Nanobody substitutions against a BrnT family toxin

The target is a bacterial BrnT family toxin: MDIELDTEKDAINRAKHGFPLALGLIVLENRVGDVADPREYVSEFGTEYRRLAFGMIGGRLFVCVYTMRGETYRLISVRKANKREQRTWLR

The starting nanobody (both chains numbered sequentially): QVQLQESGGGLVQAGGSLRLSCAASGSTSPPEYMGWYRQAPGKQRELVAVIVGGRTFYADSVKGRFTISRDNAKNTVYLQMDSLRPEDTAVYYCNAAEDLTNLPLYWGQGTQVTVSS

All structures and binding changes here were computed, and none was measured in the lab.

Tyr33→Leu, in the binder's CDR1, had a neutral influence on predicted binding. The tyrosine had packed against the target's Pro20, and leucine did the same. A proline ring offers a small nonpolar surface, which an aliphatic side chain could apparently cover as well as an aromatic one. The starting design remained the parent.

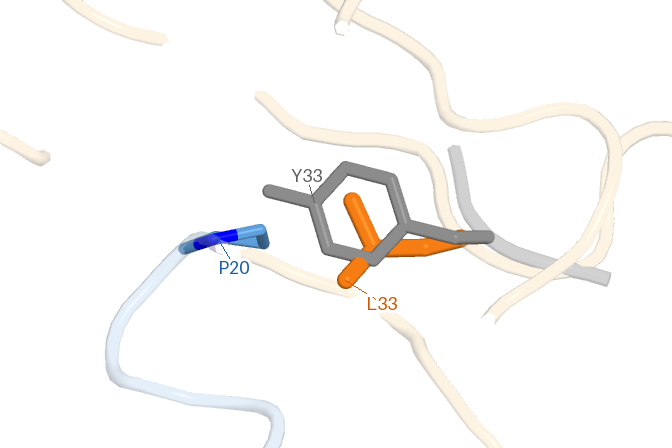
Tyr33→Leu beside the target's Pro20, with the old side chain in gray, the new one in orange and target residues in blue. Throughout, dashed lines are the polar contacts of just the one model drawn; only those that persist from model to model count as bonds in the text.

The next mutant carried Thr101→Val in CDR3 and was predicted to bind more tightly than the parent. Threonine had rested on the target's Ile57 and Gly58, whereas valine lay against Arg60 and made a backbone hydrogen bond to Lys80. Elsewhere, the binder's Gln44 and Glu46 reached the target's Thr7, and its Leu105 reached the target's Arg14. Trading a hydroxyl for a methyl keeps the shape while removing a polar group, which may have helped the loop settle. This mutant became the parent.

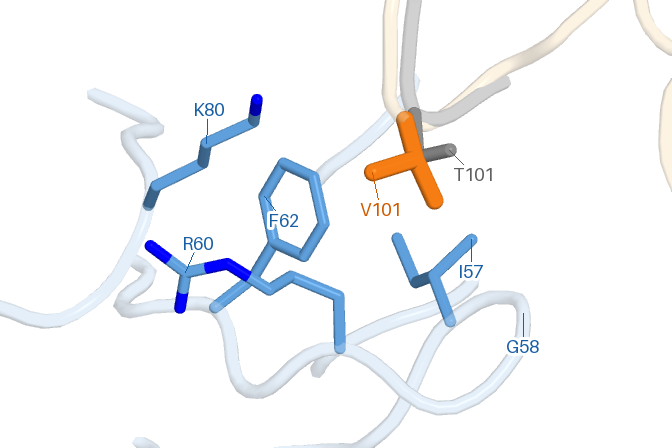
Thr101→Val with the target's Ile57, Gly58, Arg60, Phe62 and Lys80.

With Leu105→Gln in CDR3, the modelled binder underperformed the parent. Leucine had packed on both Arg14 and Pro20 of the target, and glutamine replaced that with a hydrogen bond to Arg14. Some contacts formed elsewhere, but those with the target's Thr7 disappeared. The polar bond was probably poor compensation for the nonpolar packing, and Leu105 stayed.

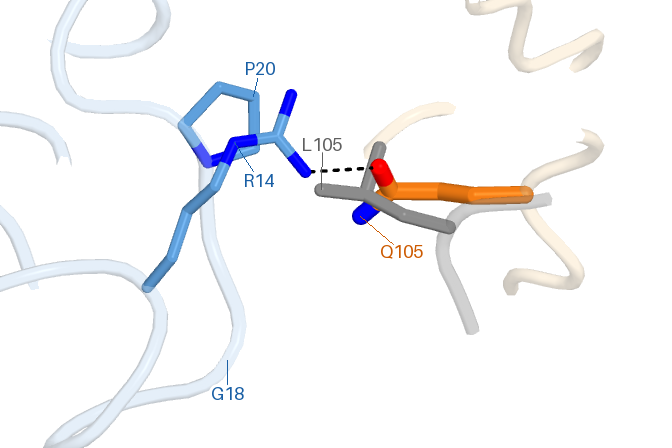
Leu105→Gln with the target's Arg14, Gly18 and Pro20.

Arg55→Ile, in CDR2, seemed to hurt predicted binding severely. Arginine had lain along the target's Leu25 and Glu29 and formed a salt bridge with the glutamate. The mutant could not be placed on the target reliably, so it had no contacts to compare. Isoleucine lacks both the reach and the charge for that bridge, which is a plausible cause.

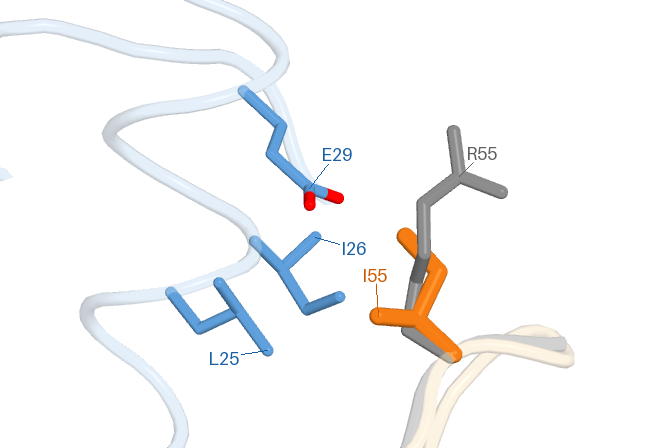
Arg55→Ile, overlaid on the parent's pose, with the target's Leu25, Ile26 and Glu29.

Tyr33→His came out far weaker than the parent in the prediction. Where tyrosine had sat on the target's Pro20, histidine gave no dependable binding geometry. Since leucine had been tolerated, the likely problem was the polarity of the imidazole on a nonpolar patch. Having a ring was evidently not enough.

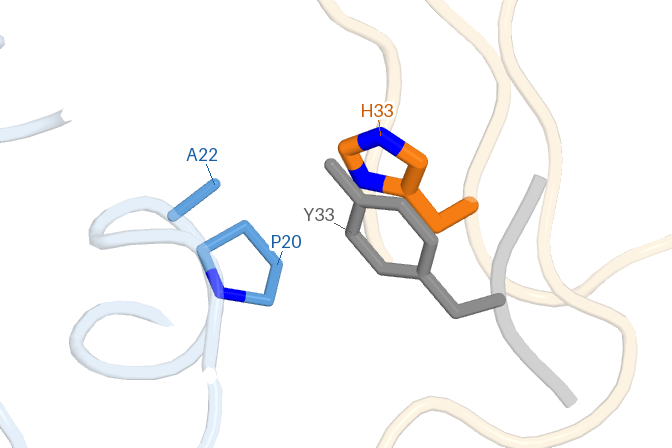
Tyr33→His near the target's Pro20 and Ala22.

Phe57→Tyr, in CDR2, favored binding in the model. Both rings packed against the target's Ile3 and Leu5, and no steady hydrogen bond appeared for the new hydroxyl, so the contacts did not explain the gain. Tyr57 was carried forward alongside Val101.

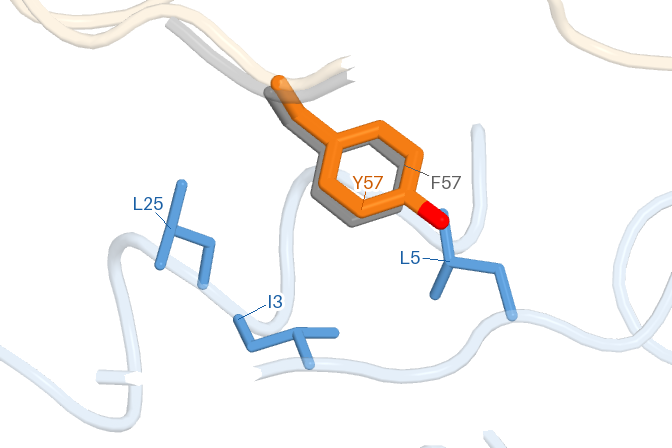
Phe57→Tyr with the target's Ile3, Leu5 and Leu25.

The Leu105→Asp mutant was predicted to be a much looser binder than the parent. Aspartate formed a salt bridge with the target's Arg14, and the binder's Tyr37 and Asn95 hydrogen bonded to that arginine too. However, leucine's packing on Arg14 and Pro20 was gone, as were contacts with the target's Thr7, Asp10 and Ile57. A carboxylate is costly to strip of water, and pairing it with a nearby charge apparently did not repay the lost packing.

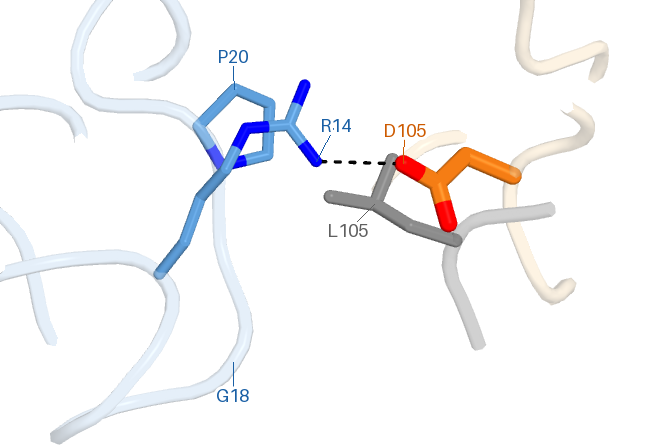
Leu105→Asp with the target's Arg14, Gly18 and Pro20.

With Tyr57→Arg, the binder was expected to fall far short of the parent. Arginine kept the contact with the target's Leu5 but exchanged Ile3 for Leu25, and the binder's Gln44 came away from the target's Thr7. The arginine's neighbors were hydrophobic and it found no salt bridge, so its charge was probably a liability.

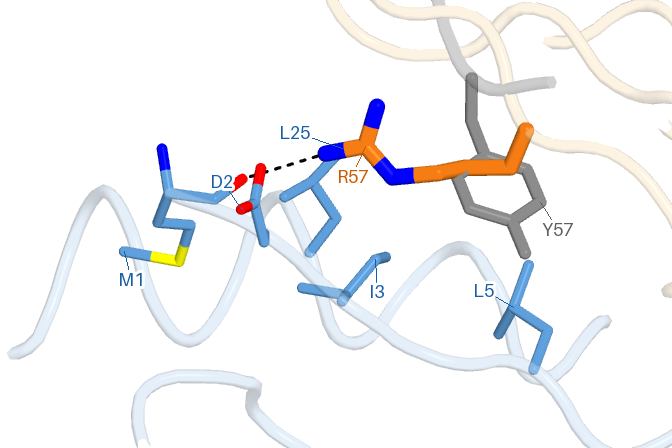
Tyr57→Arg with the target's Met1, Asp2, Ile3, Leu5 and Leu25.

Leu100→Ile, in CDR3, seemed not to matter for predicted binding. Leucine had touched the target's Leu23 and Ile57. Isoleucine held on to Leu23 and met Pro20 instead, while the binder's Val101 picked up the target's Phe62. This looked like an even trade of nonpolar contacts, and the parent kept Leu100.

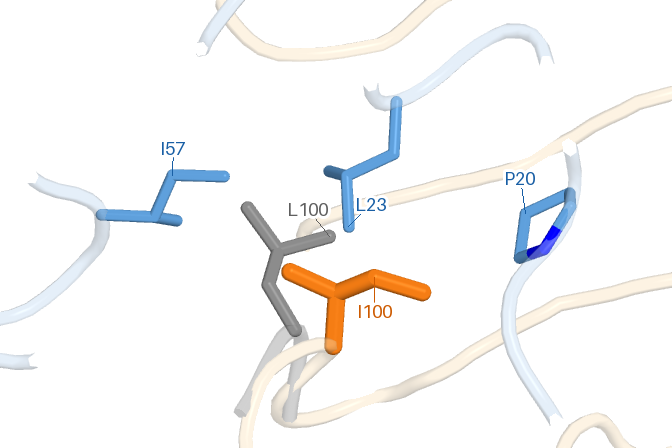
Leu100→Ile with the target's Pro20, Leu23 and Ile57.

Tyr57→Ala was computed to be weaker than the parent. Alanine still touched the target's Ile3 and Leu5, but a methyl covers much less surface than a ring. Contacts also shifted elsewhere: the binder's Leu47 gained the target's Leu5 and Asp10, while its Val101 lost the backbone hydrogen bond to Lys80. The binder may have shifted to fill the vacated space, at some cost to CDR3.

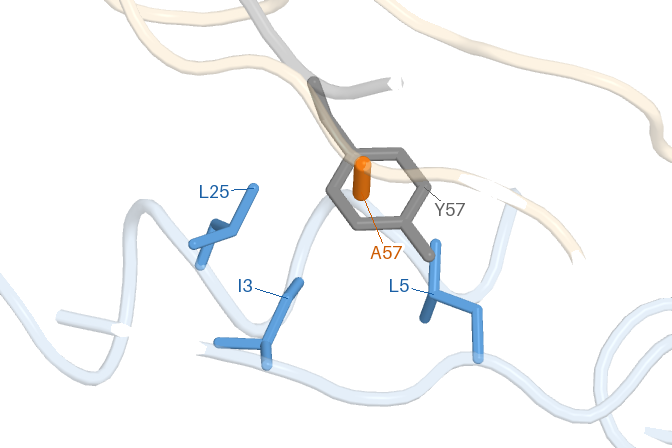
Tyr57→Ala with the target's Ile3, Leu5 and Leu25.

Tyr57→Asp strongly disfavored binding in the model, which could not settle on an arrangement for the complex. The substitution put a short, charged side chain where tyrosine had covered the target's Ile3 and Leu5. Taken with the arginine mutant, it suggested that this patch rejects charge of either sign.

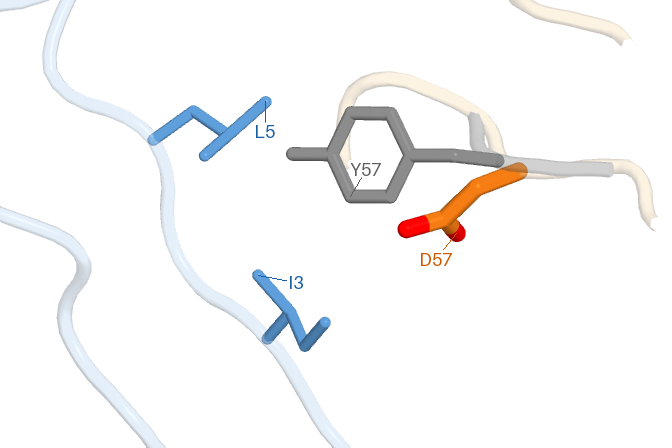
Tyr57→Asp, overlaid on the parent's pose, with the target's Ile3 and Leu5.

The Tyr33→Lys mutant was predicted to bind far more loosely than the parent. Tyrosine's packing on the target's Pro20 gave way to a complex too uncertain to interpret. Lysine has a hydrocarbon stem but ends in a charge, so the result agreed with the leucine and histidine mutants in pointing to a need for hydrophobic cover.

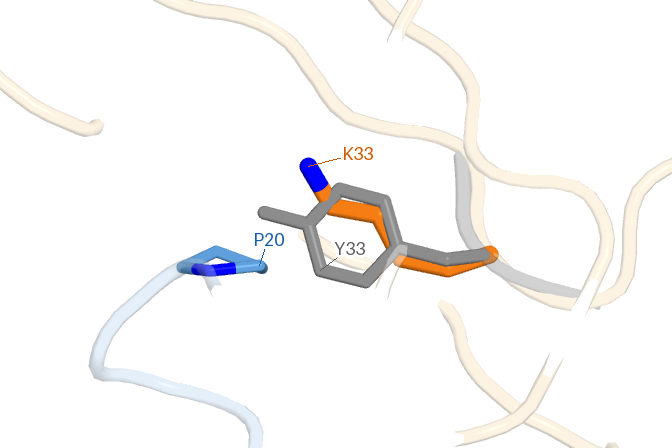
Tyr33→Lys, overlaid on the parent's pose, with the target's Pro20.

With Val101→Tyr, predicted binding fell below the parent's. In this parent, valine packed on the target's Ile57 and Arg60. Tyrosine retained Arg60 and the backbone hydrogen bond to Lys80, but left Ile57 for Gly58 and Phe62. The larger ring touched more of the target yet may have fitted less snugly than compact valine.

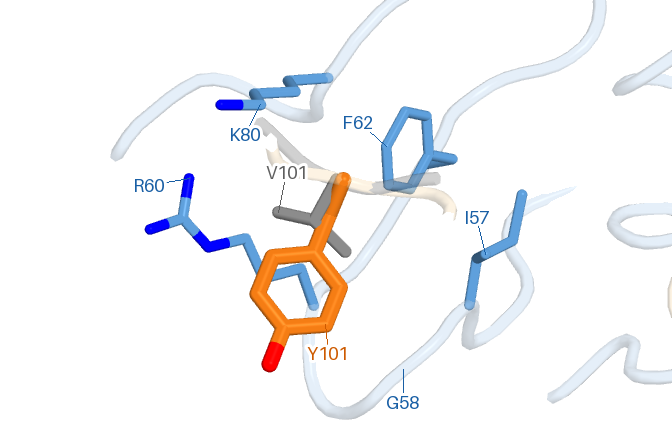
Val101→Tyr with the target's Ile57, Gly58, Arg60, Phe62 and Lys80.

Tyr57→Ile seemed to make little difference to predicted binding. Isoleucine stayed on the target's Ile3 and swapped Leu5 for Ala22 and Leu25. The position therefore did not appear to require an aromatic ring, provided the side chain was uncharged and brought enough hydrophobic bulk. The parent retained Tyr57.

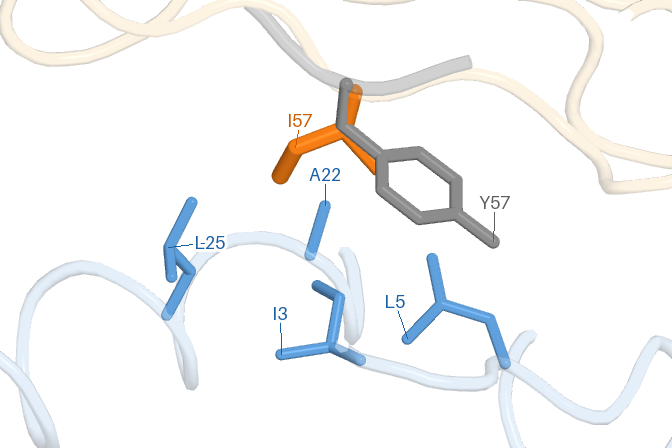
Tyr57→Ile with the target's Ile3, Leu5, Ala22 and Leu25.

Arg55→Ser was far weaker than the parent in the model. Serine managed a hydrogen bond to the target's Glu29, but the salt bridge was lost, along with arginine's packing on Leu25, Ile26 and Glu29. Neither a hydrophobic nor a small polar replacement had served here, which suggested that arginine's combination of a long stem and a charged tip was what counted.

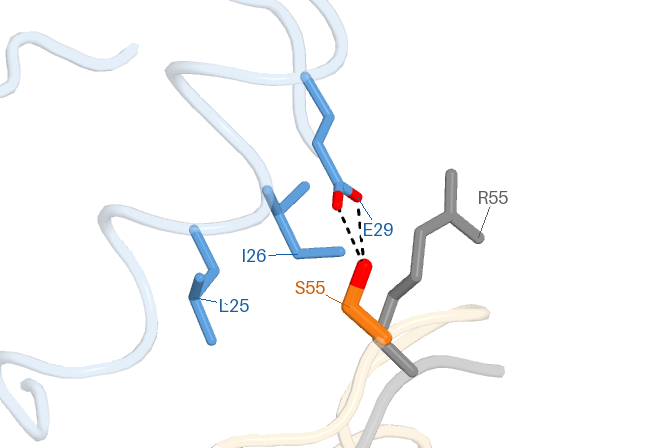
Arg55→Ser with the target's Leu25, Ile26 and Glu29.

Val101→Met disfavored predicted binding. Like tyrosine, methionine preserved the Arg60 contact and the backbone hydrogen bond to the target's Lys80, while moving from the target's Ile57 to Gly58. New hydrogen bonds from the binder's Tyr37 and Tyr57 did not make up the difference. Both larger replacements had lost the same isoleucine contact, hinting that a short, branched side chain fitted best.

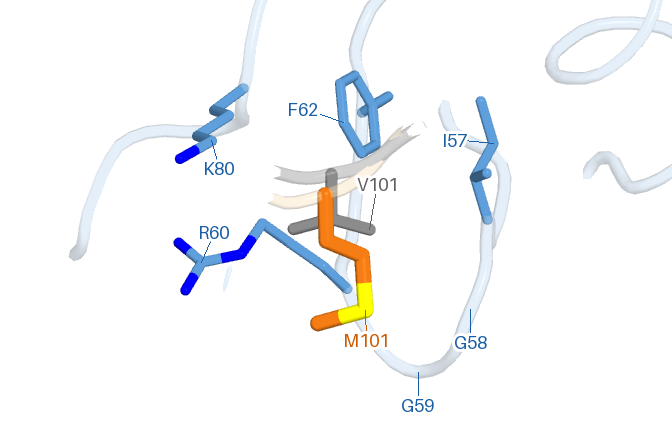
Val101→Met with the target's Ile57, Gly58, Gly59, Arg60, Phe62 and Lys80.

Thr56→Ile, in CDR2, gave a binder predicted to be tighter than the parent. Neither residue made a persistent contact with the target, so the contacts offered no explanation. An indirect effect on the binder's neighboring Arg55 and Tyr57 was possible, but that is only a guess. This mutant became the parent.

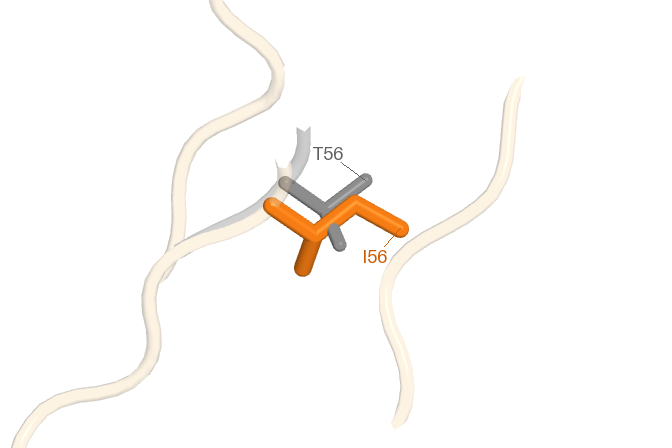
Thr56→Ile, with no target residue close enough to be drawn.

With Leu105→Val, the modelled binder badly underperformed the parent. Valine still packed on the target's Pro20 but no longer reached Arg14. Glutamine and aspartate had engaged the arginine without the proline, and valine did the reverse. The position seemed to need a nonpolar side chain of leucine's length, so Leu105 stayed.

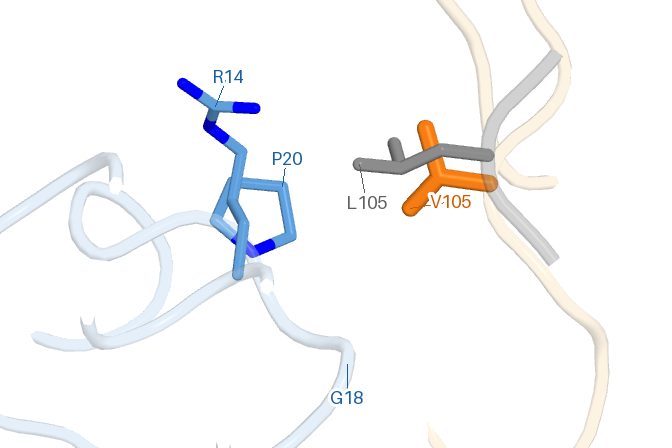
Leu105→Val with the target's Arg14, Gly18 and Pro20.

Leu103→Phe, in CDR3, seemed to help predicted binding. Leucine had rested on the target's Gly18 and Phe19. Phenylalanine gave up Gly18, kept Phe19 and extended onto Pro20 and Leu23, while the binder's Val101 gained the target's Gly58. The broad ring probably covered this hydrophobic patch more fully, and the substitution was kept.

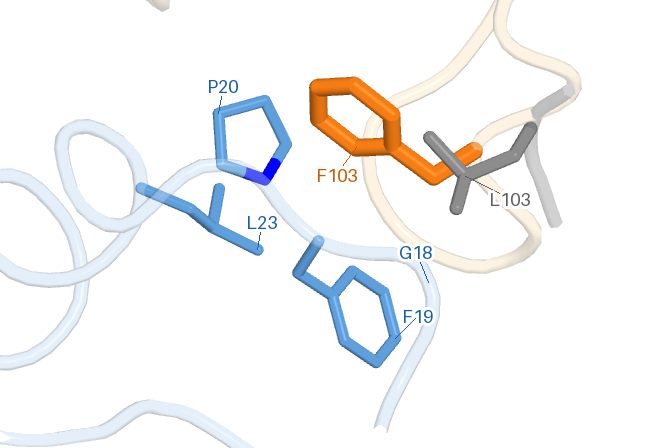
Leu103→Phe with the target's Gly18, Phe19, Pro20 and Leu23.

The best design combined Thr56→Ile, Phe57→Tyr, Thr101→Val and Leu103→Phe. It had a confidently modelled interface and was predicted to bind far better than the starting nanobody.

Its sequence was: QVQLQESGGGLVQAGGSLRLSCAASGSTSPPEYMGWYRQAPGKQRELVAVIVGGRIYYADSVKGRFTISRDNAKNTVYLQMDSLRPEDTAVYYCNAAEDLVNFPLYWGQGTQVTVSS

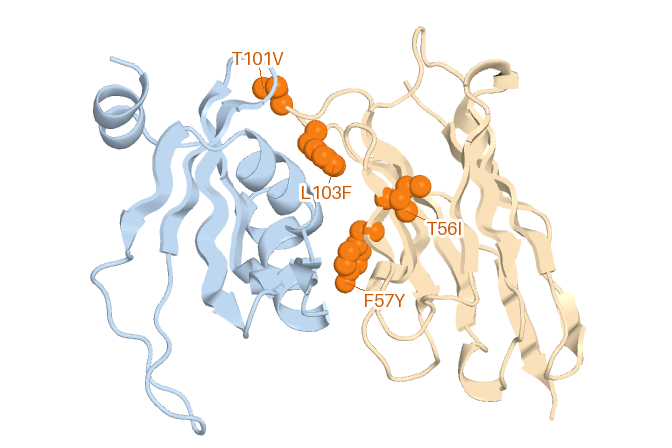
The final complex, with the target in pale blue, the binder in pale orange and the side chains that differ from the start as orange spheres.

Overall, the predictions favored well-fitted hydrophobic cover of this target, together with a salt bridge to its Glu29. In CDR2, that meant Arg55 lying along the target's Leu25 and Ile26 to reach the glutamate, and a bulky uncharged residue at 57, tyrosine or isoleucine, over the patch around the target's Ile3. Isoleucine was also favored at binder position 56, for reasons that stayed unclear. In CDR1, position 33 needed tyrosine or leucine against the target's Pro20.

In CDR3, the predictions favored leucine or isoleucine at 100 against the target's Leu23, compact valine at 101 beside the target's Ile57 and Arg60 with its backbone bonded to Lys80, and phenylalanine at 103 across Phe19, Pro20 and Leu23. Leucine beat every replacement tried at 105, although it was not among the steady contacts of the final model. The binder's framework residues Tyr37, Gln44, Glu46 and Trp107, none of them varied, completed the interface along the target's Thr7, Glu8, Asp10 and Arg14.

The predictions argued against histidine or lysine at binder position 33, either charge or a very small residue at 57, replacing Arg55, enlarging Val101, and a shorter or polar side chain at 105. In particular, a new hydrogen bond or salt bridge from position 105 to the target's Arg14 did not make up for the nonpolar packing it displaced.